Reading an antibody interface, mutant by mutant

A tryptophan, set in a loop just beyond a helix, is the most distinctive residue of the site we examine here. The target is the YchJ-like middle NTF2-like domain-containing protein from Cyanobacteriota, possibly just one domain of it, and the binder is an antibody Fv. All structures and binding outcomes below come from computation, not measurement.

Target sequence: MPGGFANATASDQQPCPCGGGCYGRCCAPMHRGERQALTAEQLMRSRYSAFVRGEVDYLLATHPEPGLGVVRRRRELQRSCRQLRWLGLTIREVRAGGPQDLEGIVRFEARHQGGVLRETSLFQRRDGRSDGAWLYIRALEEPFE

Starting design: VH: QVQLVQSGAEVKKPGSSVKVSCKASGGSVIIFAISWVRQAPGQGLEWMGWILSLMASRNYAQKFQGRVIITADESSNTAYMELNSLKSEDTAVYYCAKSANYNSDGVYYSSASHLDIWGQGTMVTVSS VL: DIVLTQTPLSLPVSLGDQASISCRSSQSSSSSDSNSRLHWYLQKPGQSPKLLIYKVSNRASGVPDRFSGSGSGTDFTLKISRVEAEDLGVYFCSQVSLDSTFTFGAGTKLELK

Predicted structure:
């Protein structure tokens, strides 16, 4: 279907920043609110892509931080998305976080022009329900070694 | 080598606010996890909160929730701690300190950990 | 909230003495992550605190080998095999919780008799 979708076609056919194929079939449906992440890894990948593409509302919706004002959080996320050029994502380990799980752990490396971020991330279902949306909760302490 | 240099001493009246700066060198302030710790005269150390600006992530000690705002600015390579509604018991030396979340090979972690580099401290005196 | 209890609060010594400082955590010993998050800082007179020992027993860069840390569960110890004048000051233990909050002990002042 050549030439049918101006900006959306160009963006959707580009590689997804997370490395999961083209954007339109990988992270875009979640960023557009058409689909929820099915697994903790998919949520993690979609959040990485959101940082790359400046999808701030998606980052807010998938990371609840009670006690912090939404206006301040939005401003800070907008700044974060502008400050770095991310160069790639490598998933190192996934523990649980499948479609039937309530909690998941994803260990990853995210590269940018200034260095490599390593994180072991905790994900949980909203309200602890098996049909709840996956949410990023926090970084866990790194293992010794 | 990473260094943290803080702004100078301040004298404040009760009810006002103070904003202490912490300028980083030898690395980017937005990839450090920066904590703020205070010490009242003759007293121990009290953790106030931390920020990792890169990920727009922060945490405040419950005692300071609602009164403290911790920020970082990449363009000036400076972290800030603002404490509002000052009282005389807020008289203390305020330290910024970096978590050991960055090593020399350019790999860093988003979790908070022990505090390996400390600023020189900023005395804040609250008196009428 | 974690509470760290240091004993003693004041430790008078002569130069060359062995010194031992205790830190007890109010958290149960059921989590190995809690044990690995116990750190020690030294604040010399008129100076900022400096990292001394991290993760129970690891000496920070430049820390002499006369300093050693040990412990597990809720009980942790810092030892100085031979106290030197540069070791005088206040020692704080600290623990970082799983939610990345910090707690400090009240401090132990190492001072000359």
């Amino acid at each position: 279907m050549p030439g049918g979708f101006a900006n959306a076609t160009a963006s959707d056919q580009q590689p997804c920043p997370c490395g999961g194929g083209c954007y339109g079939r990988c992270c875009a449906p979640m960023h557009r609110g058409e689909r929820q992440a099915l697994t903790a890894e998919q949520l993690m990948r979609s959040r990485y892509s959101a940082f790359v593409r400046g999808e701030v509302d998606y980052l807010l919706a998938t990371h609840p931080e009670p006690g912090l004002g939404v206006v301040r959080r939005r401003r800070e996320l907008q700044r974060s998305c502008r400050q770095l050029r991310w160069l790639g994502l490598t998933i190192r380990e996934v523990r649980a976080g499948g479609p039937q799980d309530l909690e998941g752990i994803v260990r990853f490396e995210a590269r940018h022009q200034g260095g490599v971020l390593r994180e072991t991330s905790l994900f949980q279902r909203r309200d602890g329900r098996s049909d709840g949306a996956w949410l990023y909760i926090r970084a866990l302490e790194e293992p010794f070694e | 080598q990473v260094q943290l240099v803080q702004s100078g001493a301040e004298v404040k009246k009760p009810g006002s606010s103070v904003k202490v700066s912490c300028k980083a060198s030898g690395g980017s302030v937005i990839i450090f996890a920066i904590s703020w710790v205070r010490q009242a005269p003759g007293q121990g150390l009290e953790w106030m909160g931390w920020i990792l600006s890169l990920m727009a992530s922060r945490n405040y000690a419950q005692k300071f929730q609602g009164r403290v705002i911790i920020t970082a600015d990449e363009s000036s390579n400076t972290a800030y701690m603002e404490l509002n509604s000052l009282k005389s018991e807020d008289t203390a030396v305020y330290y910024c300190a970096k978590s050991a979340n960055y090593n020399s090979d350019g790999v860093y972690y988003s979790s908070a950990s022990h505090l390996d580099i400390w600023g020189q401290g900023t005395m804040v005196t609250v008196s009428s | 909230d974690i509470v760290l209890t240091q004993t003693p609060l004041s430790l008078p010594v002569s130069l060359g003495d062995q010194a031992s400082i205790s830190c007890r955590s109010s958290q149960s010993s059921s989590s190995s992550d809690s044990n690995s998050r116990l750190h020690w800082y030294l604040q010399k007179p008129g100076q900022s605190p400096k990292l001394l020992i991290y993760k129970v027993s690891n000496r920070a860069s430049g820390v002499p080998d006369r300093f050693s840390g040990s412990g597990s569960g809720t009980d942790f110890t810092l030892k100085i095999s031979r106290v030197e004048a540069e070791d005088l000051g206040v020692y704080f233990c600290s623990q970082v919780s799983l939610d990345s909050t910090f707690t400090f002990g009240a401090g132990t002042k190492l001072e000359l008799k």

Numbering is sequential along each chain. Binder residues are marked VH or VL, and unmarked residues belong to the target. Each mutant is built on the baseline, the best design so far, and compared with it.

At the start, CDR-H2 lies against Phe51, Leu84, Trp86 and Leu117. CDR-H3 pairs its backbone with the strand carrying Val116 and Arg118, while CDR-L1 reaches Glu141.

What does VH L54Q + G106W do, in CDR-H2 and CDR-H3?

Prediction: It underperforms in silico. VH Leu54 rested on Leu84 and Trp86 and hydrogen-bonded through its backbone to Ser80, while VH Gly106 paired with the Val116 backbone. The mutant cannot be placed reliably. A polar amide on a greasy patch or a bulky ring replacing glycine could each be responsible.

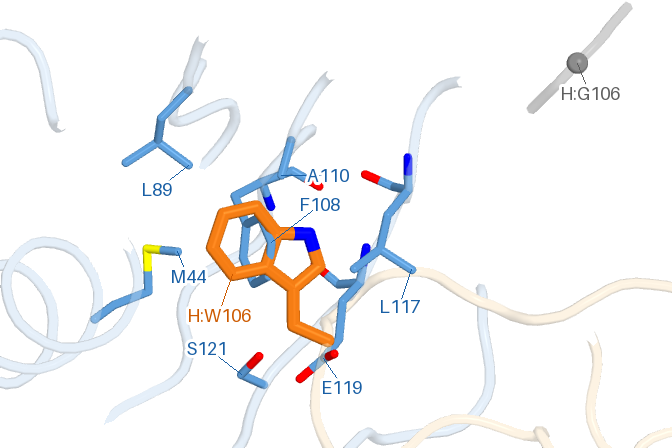
VH G106W, laid onto the earlier pose near Phe108, Ala110 and Leu117, with the old side chain gray, the new one orange and target residues blue. The close-ups each come from a single predicted structure, whose polar contacts are dashed; the text goes by what most predictions agree on, which may be fewer bonds.

How does VH I31Y + VL D33S fare, in CDR-H1 and CDR-L1?

Prediction: The calculation sees little difference, so the baseline stays. Neither original residue had a steady contact. VH Tyr31 only grazes His112, and VL Ser33 finds no partner. Elsewhere, VH Ser111 gains a hydrogen bond to the Leu140 backbone, while packing against Trp86 and Gln83 diminishes.

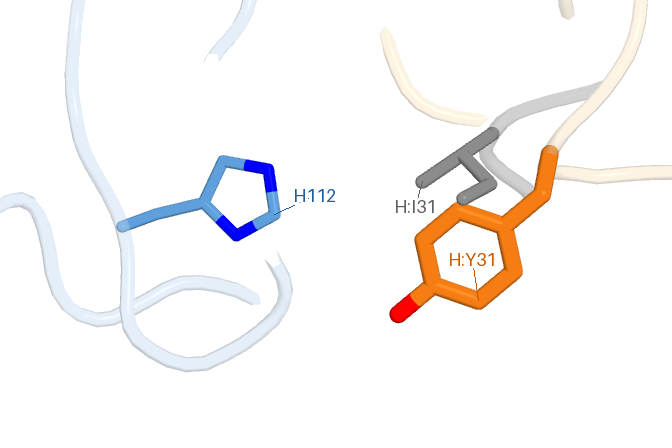
VH I31Y beside His112.

What about VH G106A + Y109L, both in CDR-H3?

Prediction: This mutant is strongly disfavored by the calculation. VH Tyr109 lay against Arg118 and Glu142, but now no dependable pose emerges. Leucine lacks the flat ring that suits an arginine neighbor, and alanine restricts a backbone that glycine left flexible. Either may matter.

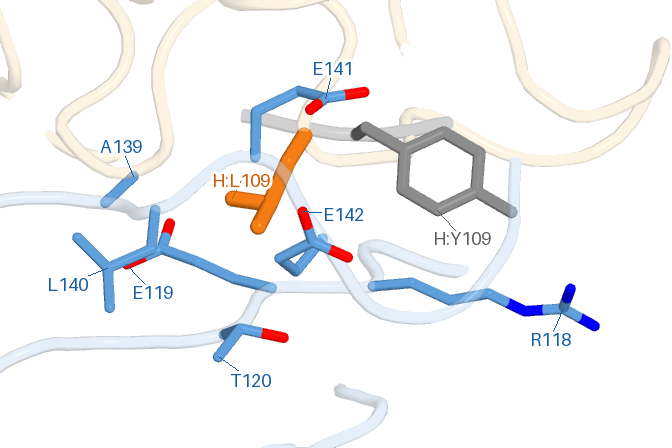
VH Y109L near Arg118, Glu119 and Glu142.

Where does VL R37K + L98R lead, in CDR-L1 and CDR-L3?

Prediction: It outperforms in silico and becomes the baseline. VL Lys37 gives up the arginine's salt bridge to Glu141, keeping only light contact. VL Leu98 skimmed Arg138, whereas VL Arg98 skims Ile105, Leu140 and Glu141. Next door, VL Asp99 gains a salt bridge to Arg138. That bridge and extra positive charge near an acidic tail may explain the gain.

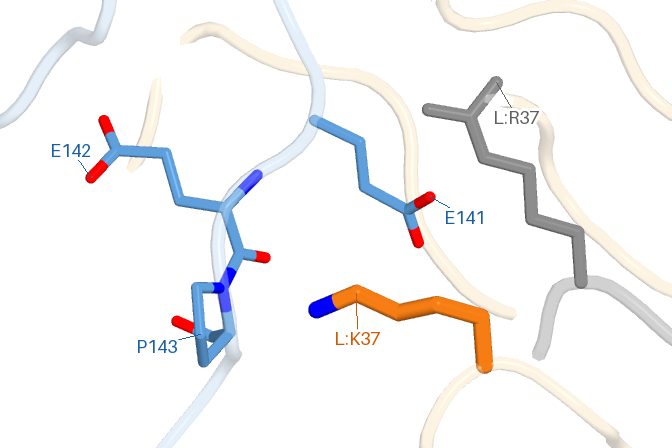
VL R37K beside Glu141, Glu142 and Pro143.

What follows from VH H114V + VL V96K, in CDR-H3 and CDR-L3?

Prediction: The calculation disfavors the pair. VL Lys96 keeps the valine's contact with Glu141 and adds a salt bridge, while VH Ser111 loses its packing there. VH position 114 has no steady contact either way. The contacts leave the decline largely unexplained, but a new salt bridge evidently guarantees nothing.

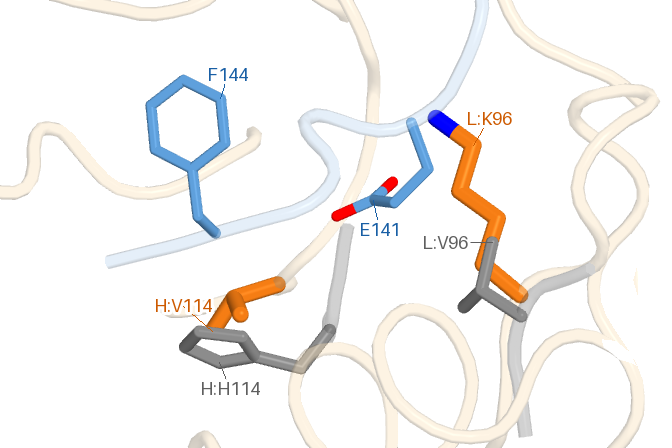
VL V96K and VH H114V, with Glu141 and Phe144.

How does the design respond to VL K37E + R98L?

Prediction: It underperforms by a wide margin. Both basic residues lay lightly against Glu141, and the mutant has no trustworthy pose. The starting design managed with VL Leu98, so suspicion falls on VL Glu37, whose charge would repel Glu141 and Glu142.

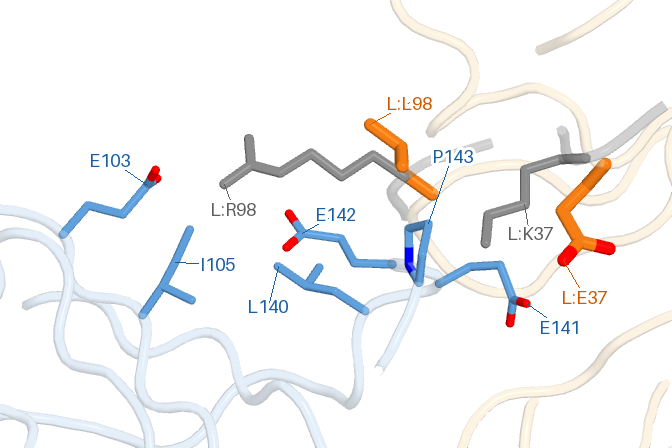
VL R98L and K37E near Leu140, Glu141 and Glu142.

What happens with VH L54V + G106E?

Prediction: This mutant is disfavored. VH Val54 still meets Leu84 and Trp86 but lacks the backbone hydrogen bond to Ser80. VH Glu106 retains the pairing with Val116, so that bond does not require glycine. VH Ser110 gains contact with Leu117, and VH Ser111 leaves Glu141. A shorter side chain may fill the hydrophobic patch less well, though the glutamate could also cost something.

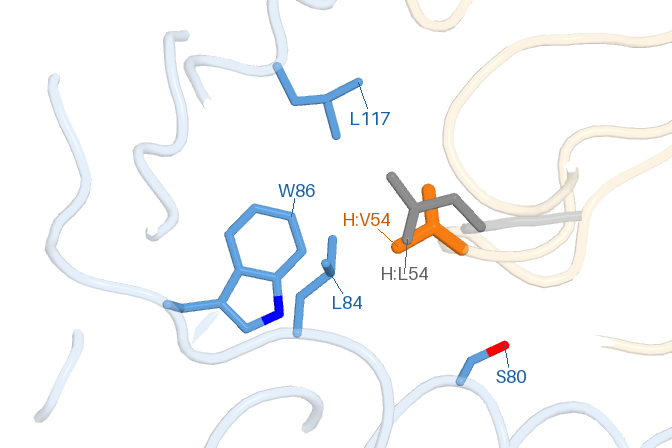
VH L54V among Ser80, Leu84, Trp86 and Leu117.

And VH A56V + VL D33N, in CDR-H2 and CDR-L1?

Prediction: The calculation strongly favors it, and both mutations carry forward. VH Val56 meets Leu77 as alanine did, offering more hydrophobic surface. VL Asn33 removes a negative charge and brushes Pro143, while VH Tyr109 loses contact with Glu142. These modest changes hardly account for so large a gain. VL D33S also removed that charge, in a pair that brought no benefit, so charge alone is a doubtful explanation.

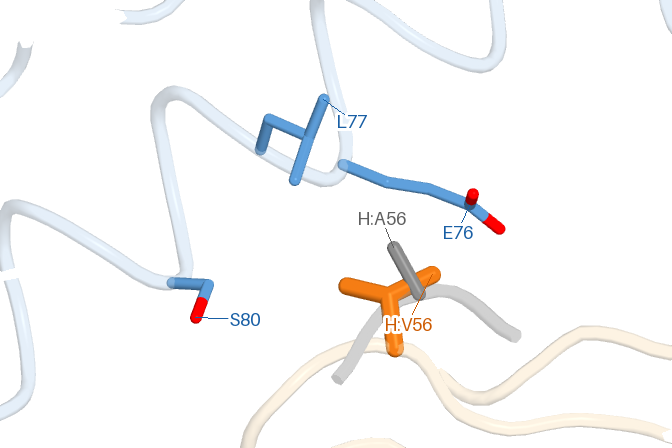
VH A56V beside Glu76, Leu77 and Ser80.

What comes of VL K37R + S100I, in CDR-L1 and CDR-L3?

Prediction: It outperforms the baseline and replaces it. VL Arg37 restores the salt bridge to Glu141. VL Ile100 trades the serine's hydrogen bond to the Glu141 backbone for packing along Ala139, Leu140 and Glu141, and VL Arg98 settles against Leu140. Charge pairing and nonpolar coverage may both contribute.

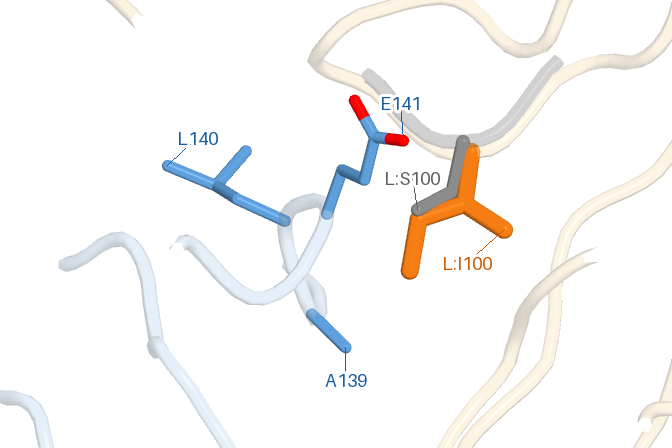
VL S100I along Ala139, Leu140 and Glu141.

What is the effect of VH Y108M + S113T, in CDR-H3?

Prediction: The result is about level, and the baseline stands. VH Met108 keeps the tyrosine's main-chain bond to Val116, which needs no aromatic ring. VH position 113 remains without a steady partner, and VH Leu52 picks up contact with Leu117.

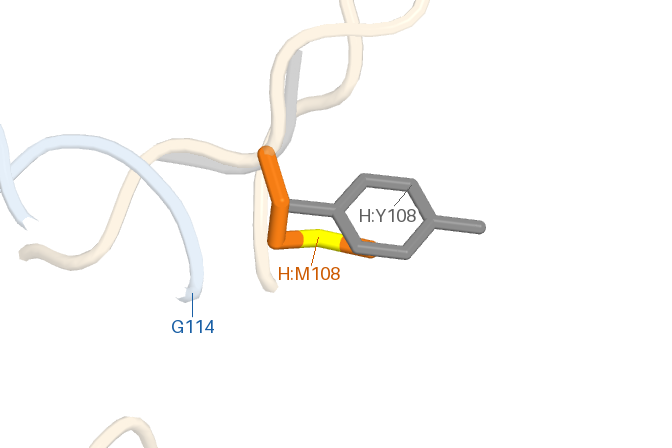
VH Y108M near Gly114.

How does VH M55Y + Y109D turn out, in CDR-H2 and CDR-H3?

Prediction: It falls far behind in silico. VH Met55 nestled among Tyr48, Phe51, Trp86 and Leu117. VH Tyr55 keeps the latter two, reaches Leu84 and hydrogen-bonds to His112, but loses Tyr48 and Phe51. Perhaps a rigid ring cannot go where flexible methionine does. VH Asp109 only skims Arg118 and Phe144, despite a charge that complements arginine, and VH Trp50 leaves Ala139.

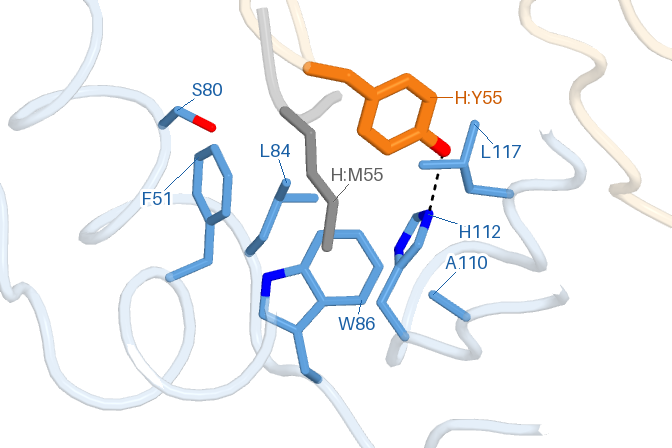
VH M55Y among Phe51, Trp86, His112 and Leu117.

What does the calculation make of VH Y102V + Y109F, in CDR-H3?

Prediction: It is neither favored nor disfavored, so nothing carries forward. VH Phe109 stays against Arg118 and adds Phe144, suggesting that the tyrosine hydroxyl is dispensable. VH position 102 has no steady contact before or after. VH Ala112 and VL Arg37 gain hydrogen bonds to Glu141 without a net benefit.

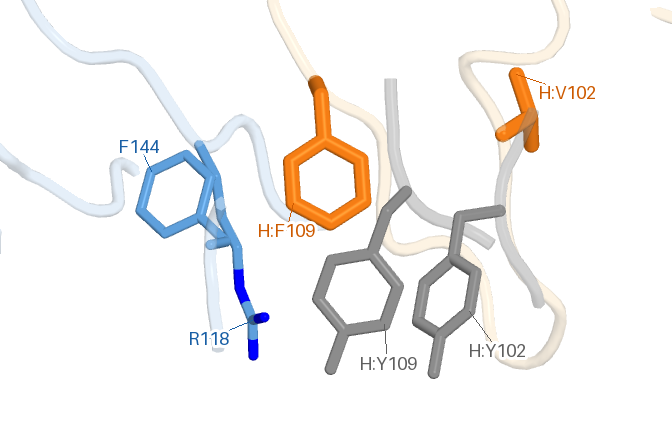
VH Y109F and Y102V with Arg118 and Phe144, the old binder laid onto the new pose.

Where does VH I30S + S57V land, in CDR-H1 and CDR-H2?

Prediction: It roughly ties with the baseline, which stays. VH Ser30 gives up the isoleucine's contact with Gln83 and Leu84. VH Val57 cannot make the serine's hydrogen bond to Tyr136 and only grazes Glu119, Tyr136 and Ala139. The lost contacts may be minor, or offset by new hydrogen bonds from VH Ala112 and VL Arg37 to Glu141.

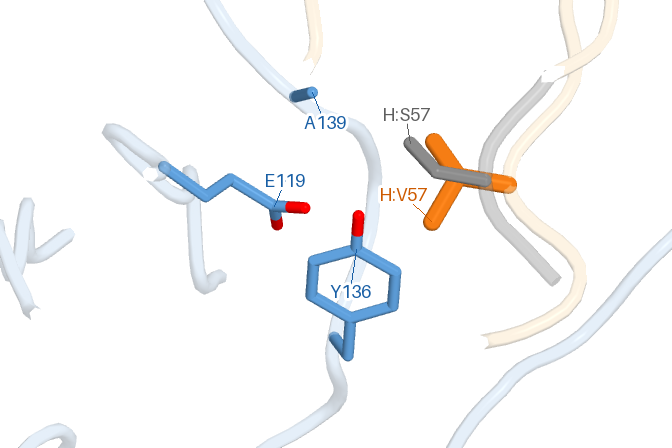
VH S57V near Glu119, Tyr136 and Ala139.

What about VH Y109K + VL R98G, in CDR-H3 and CDR-L3?

Prediction: The mutant underperforms. VH Lys109 still lies against Arg118, but brings like charges together. VL Gly98 preserves the backbone bond to Glu141 while losing the arginine's packing against Leu140. Repulsion and lost surface are both plausible costs.

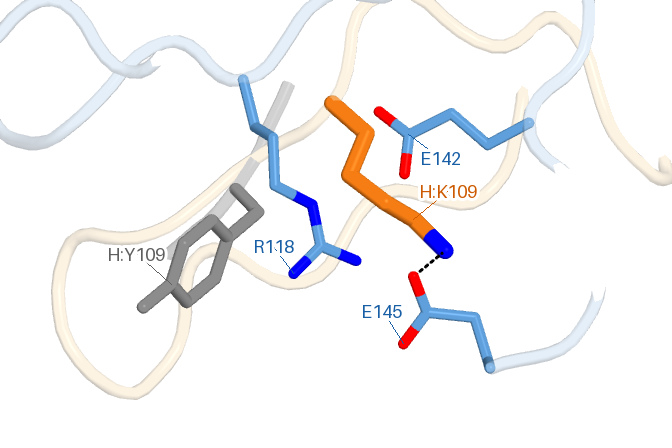
VH Y109K near Arg118, Glu142 and Glu145, the old binder laid onto the new pose.

How does VH V107R + VL V96L compare, in CDR-H3 and CDR-L3?

Prediction: It is heavily disfavored. VH Val107 only brushed Val116, whereas VH Arg107 bonds to its backbone, and the strand pairing shifts. VH Tyr108 and VH Ser110 lose their backbone bonds to Val116 and Arg118, and VH Tyr108 replaces VH Tyr109 against Arg118. VL Leu96 meets Glu141 as valine did, so the rearranged CDR-H3 is the more visible suspect.

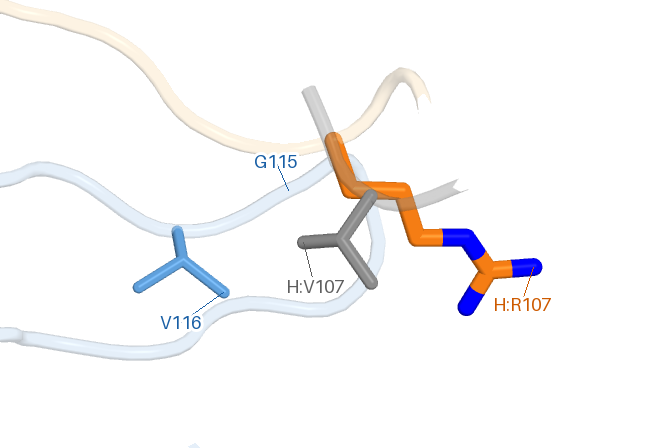
VH V107R beside Gly115 and Val116.

What results from VH Y109L + VL I100V?

Prediction: In silico it underperforms badly. VH Leu109 leaves the Arg118 side chain for Leu117 and takes over the backbone bonds to Val116 and Arg118 from VH Tyr108 and VH Ser110. VL Val100 keeps the isoleucine's partners, though VL Arg98 slips off Leu140. Both mutants containing VH Y109L fare very poorly, which implicates the lost ring without isolating it.

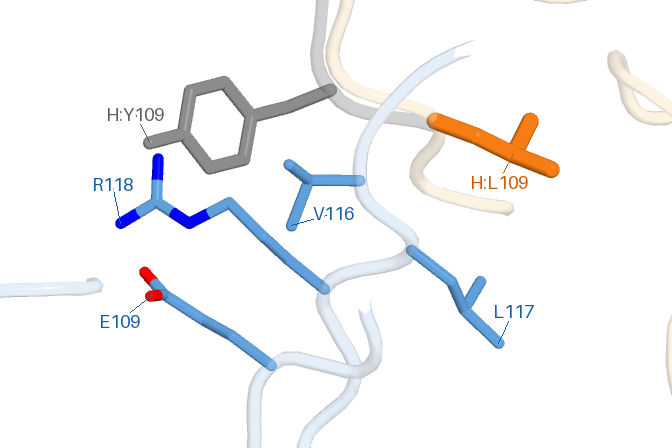
VH Y109L with Val116, Leu117 and Arg118.

What does VH S53G + Y102F do, in CDR-H2 and CDR-H3?

Prediction: The outcome is essentially unchanged, and the baseline is kept. VH Gly53 loses only a faint contact with Ser80, and VH Phe102, like the tyrosine, has no steady partner. VH Ala112 gains a hydrogen bond to Glu141 as VL Arg98 loses its packing against Leu140.

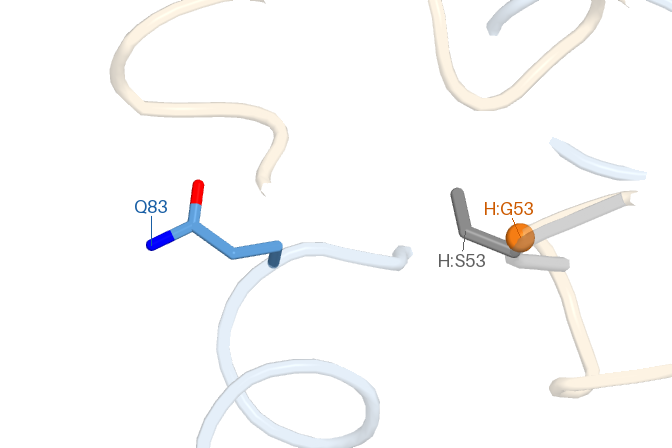
VH S53G near Gln83.

The best design overall is the baseline reached with VL K37R + S100I. It differs from the start by VH A56V and VL D33N + L98R + S100I, with VL Arg37 restored. The calculation strongly favors it over the start and models its interface confidently.

Final design: VH: QVQLVQSGAEVKKPGSSVKVSCKASGGSVIIFAISWVRQAPGQGLEWMGWILSLMVSRNYAQKFQGRVIITADESSNTAYMELNSLKSEDTAVYYCAKSANYNSDGVYYSSASHLDIWGQGTMVTVSS VL: DIVLTQTPLSLPVSLGDQASISCRSSQSSSSSNSNSRLHWYLQKPGQSPKLLIYKVSNRASGVPDRFSGSGSGTDFTLKISRVEAEDLGVYFCSQVSRDITFTFGAGTKLELK

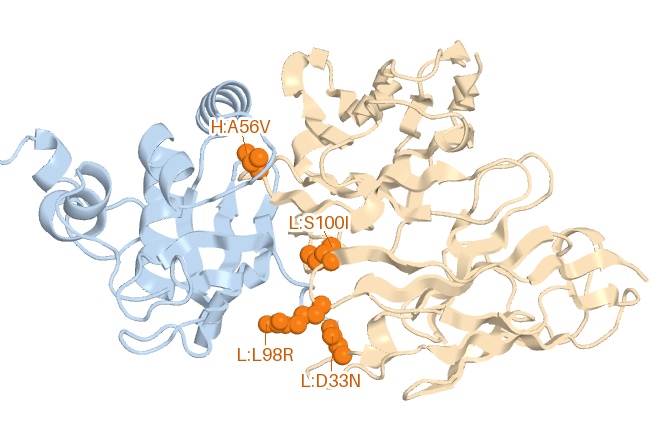
The whole final complex, with the target pale blue, the binder pale orange and side chains that differ from the start as orange spheres.

What does this target want from a binder? Because mutations came in pairs, the preferences at single positions remain inferences.

Around Trp86, the predictions favor flexible hydrophobic side chains: VH Leu54, and VH Met55 reaching Tyr48 and Phe51. Nearby they favor VH Val56, while VH Arg58 bridges to Glu65 and Glu76, and framework VH Asp73 to Arg79.

Along the target strand, they favor backbone pairing of VH positions 108 and 110 with Val116 and Arg118, with tyrosine or phenylalanine at VH position 109 against Arg118. Glycine remains the safest choice at VH position 106.

At the target's tail, they favor basic VL Arg37 and VL Arg98 beside Glu141, acidic VL Asp99 opposite Arg138, neutral VL Asn33, and nonpolar VL Val96 and VL Ile100.

They argue against an acid at VL position 37, leucine or a charge at VH position 109, a shorter or polar side chain at VH position 54, tyrosine at VH position 55, and mutations that shift the CDR-H3 strand pairing.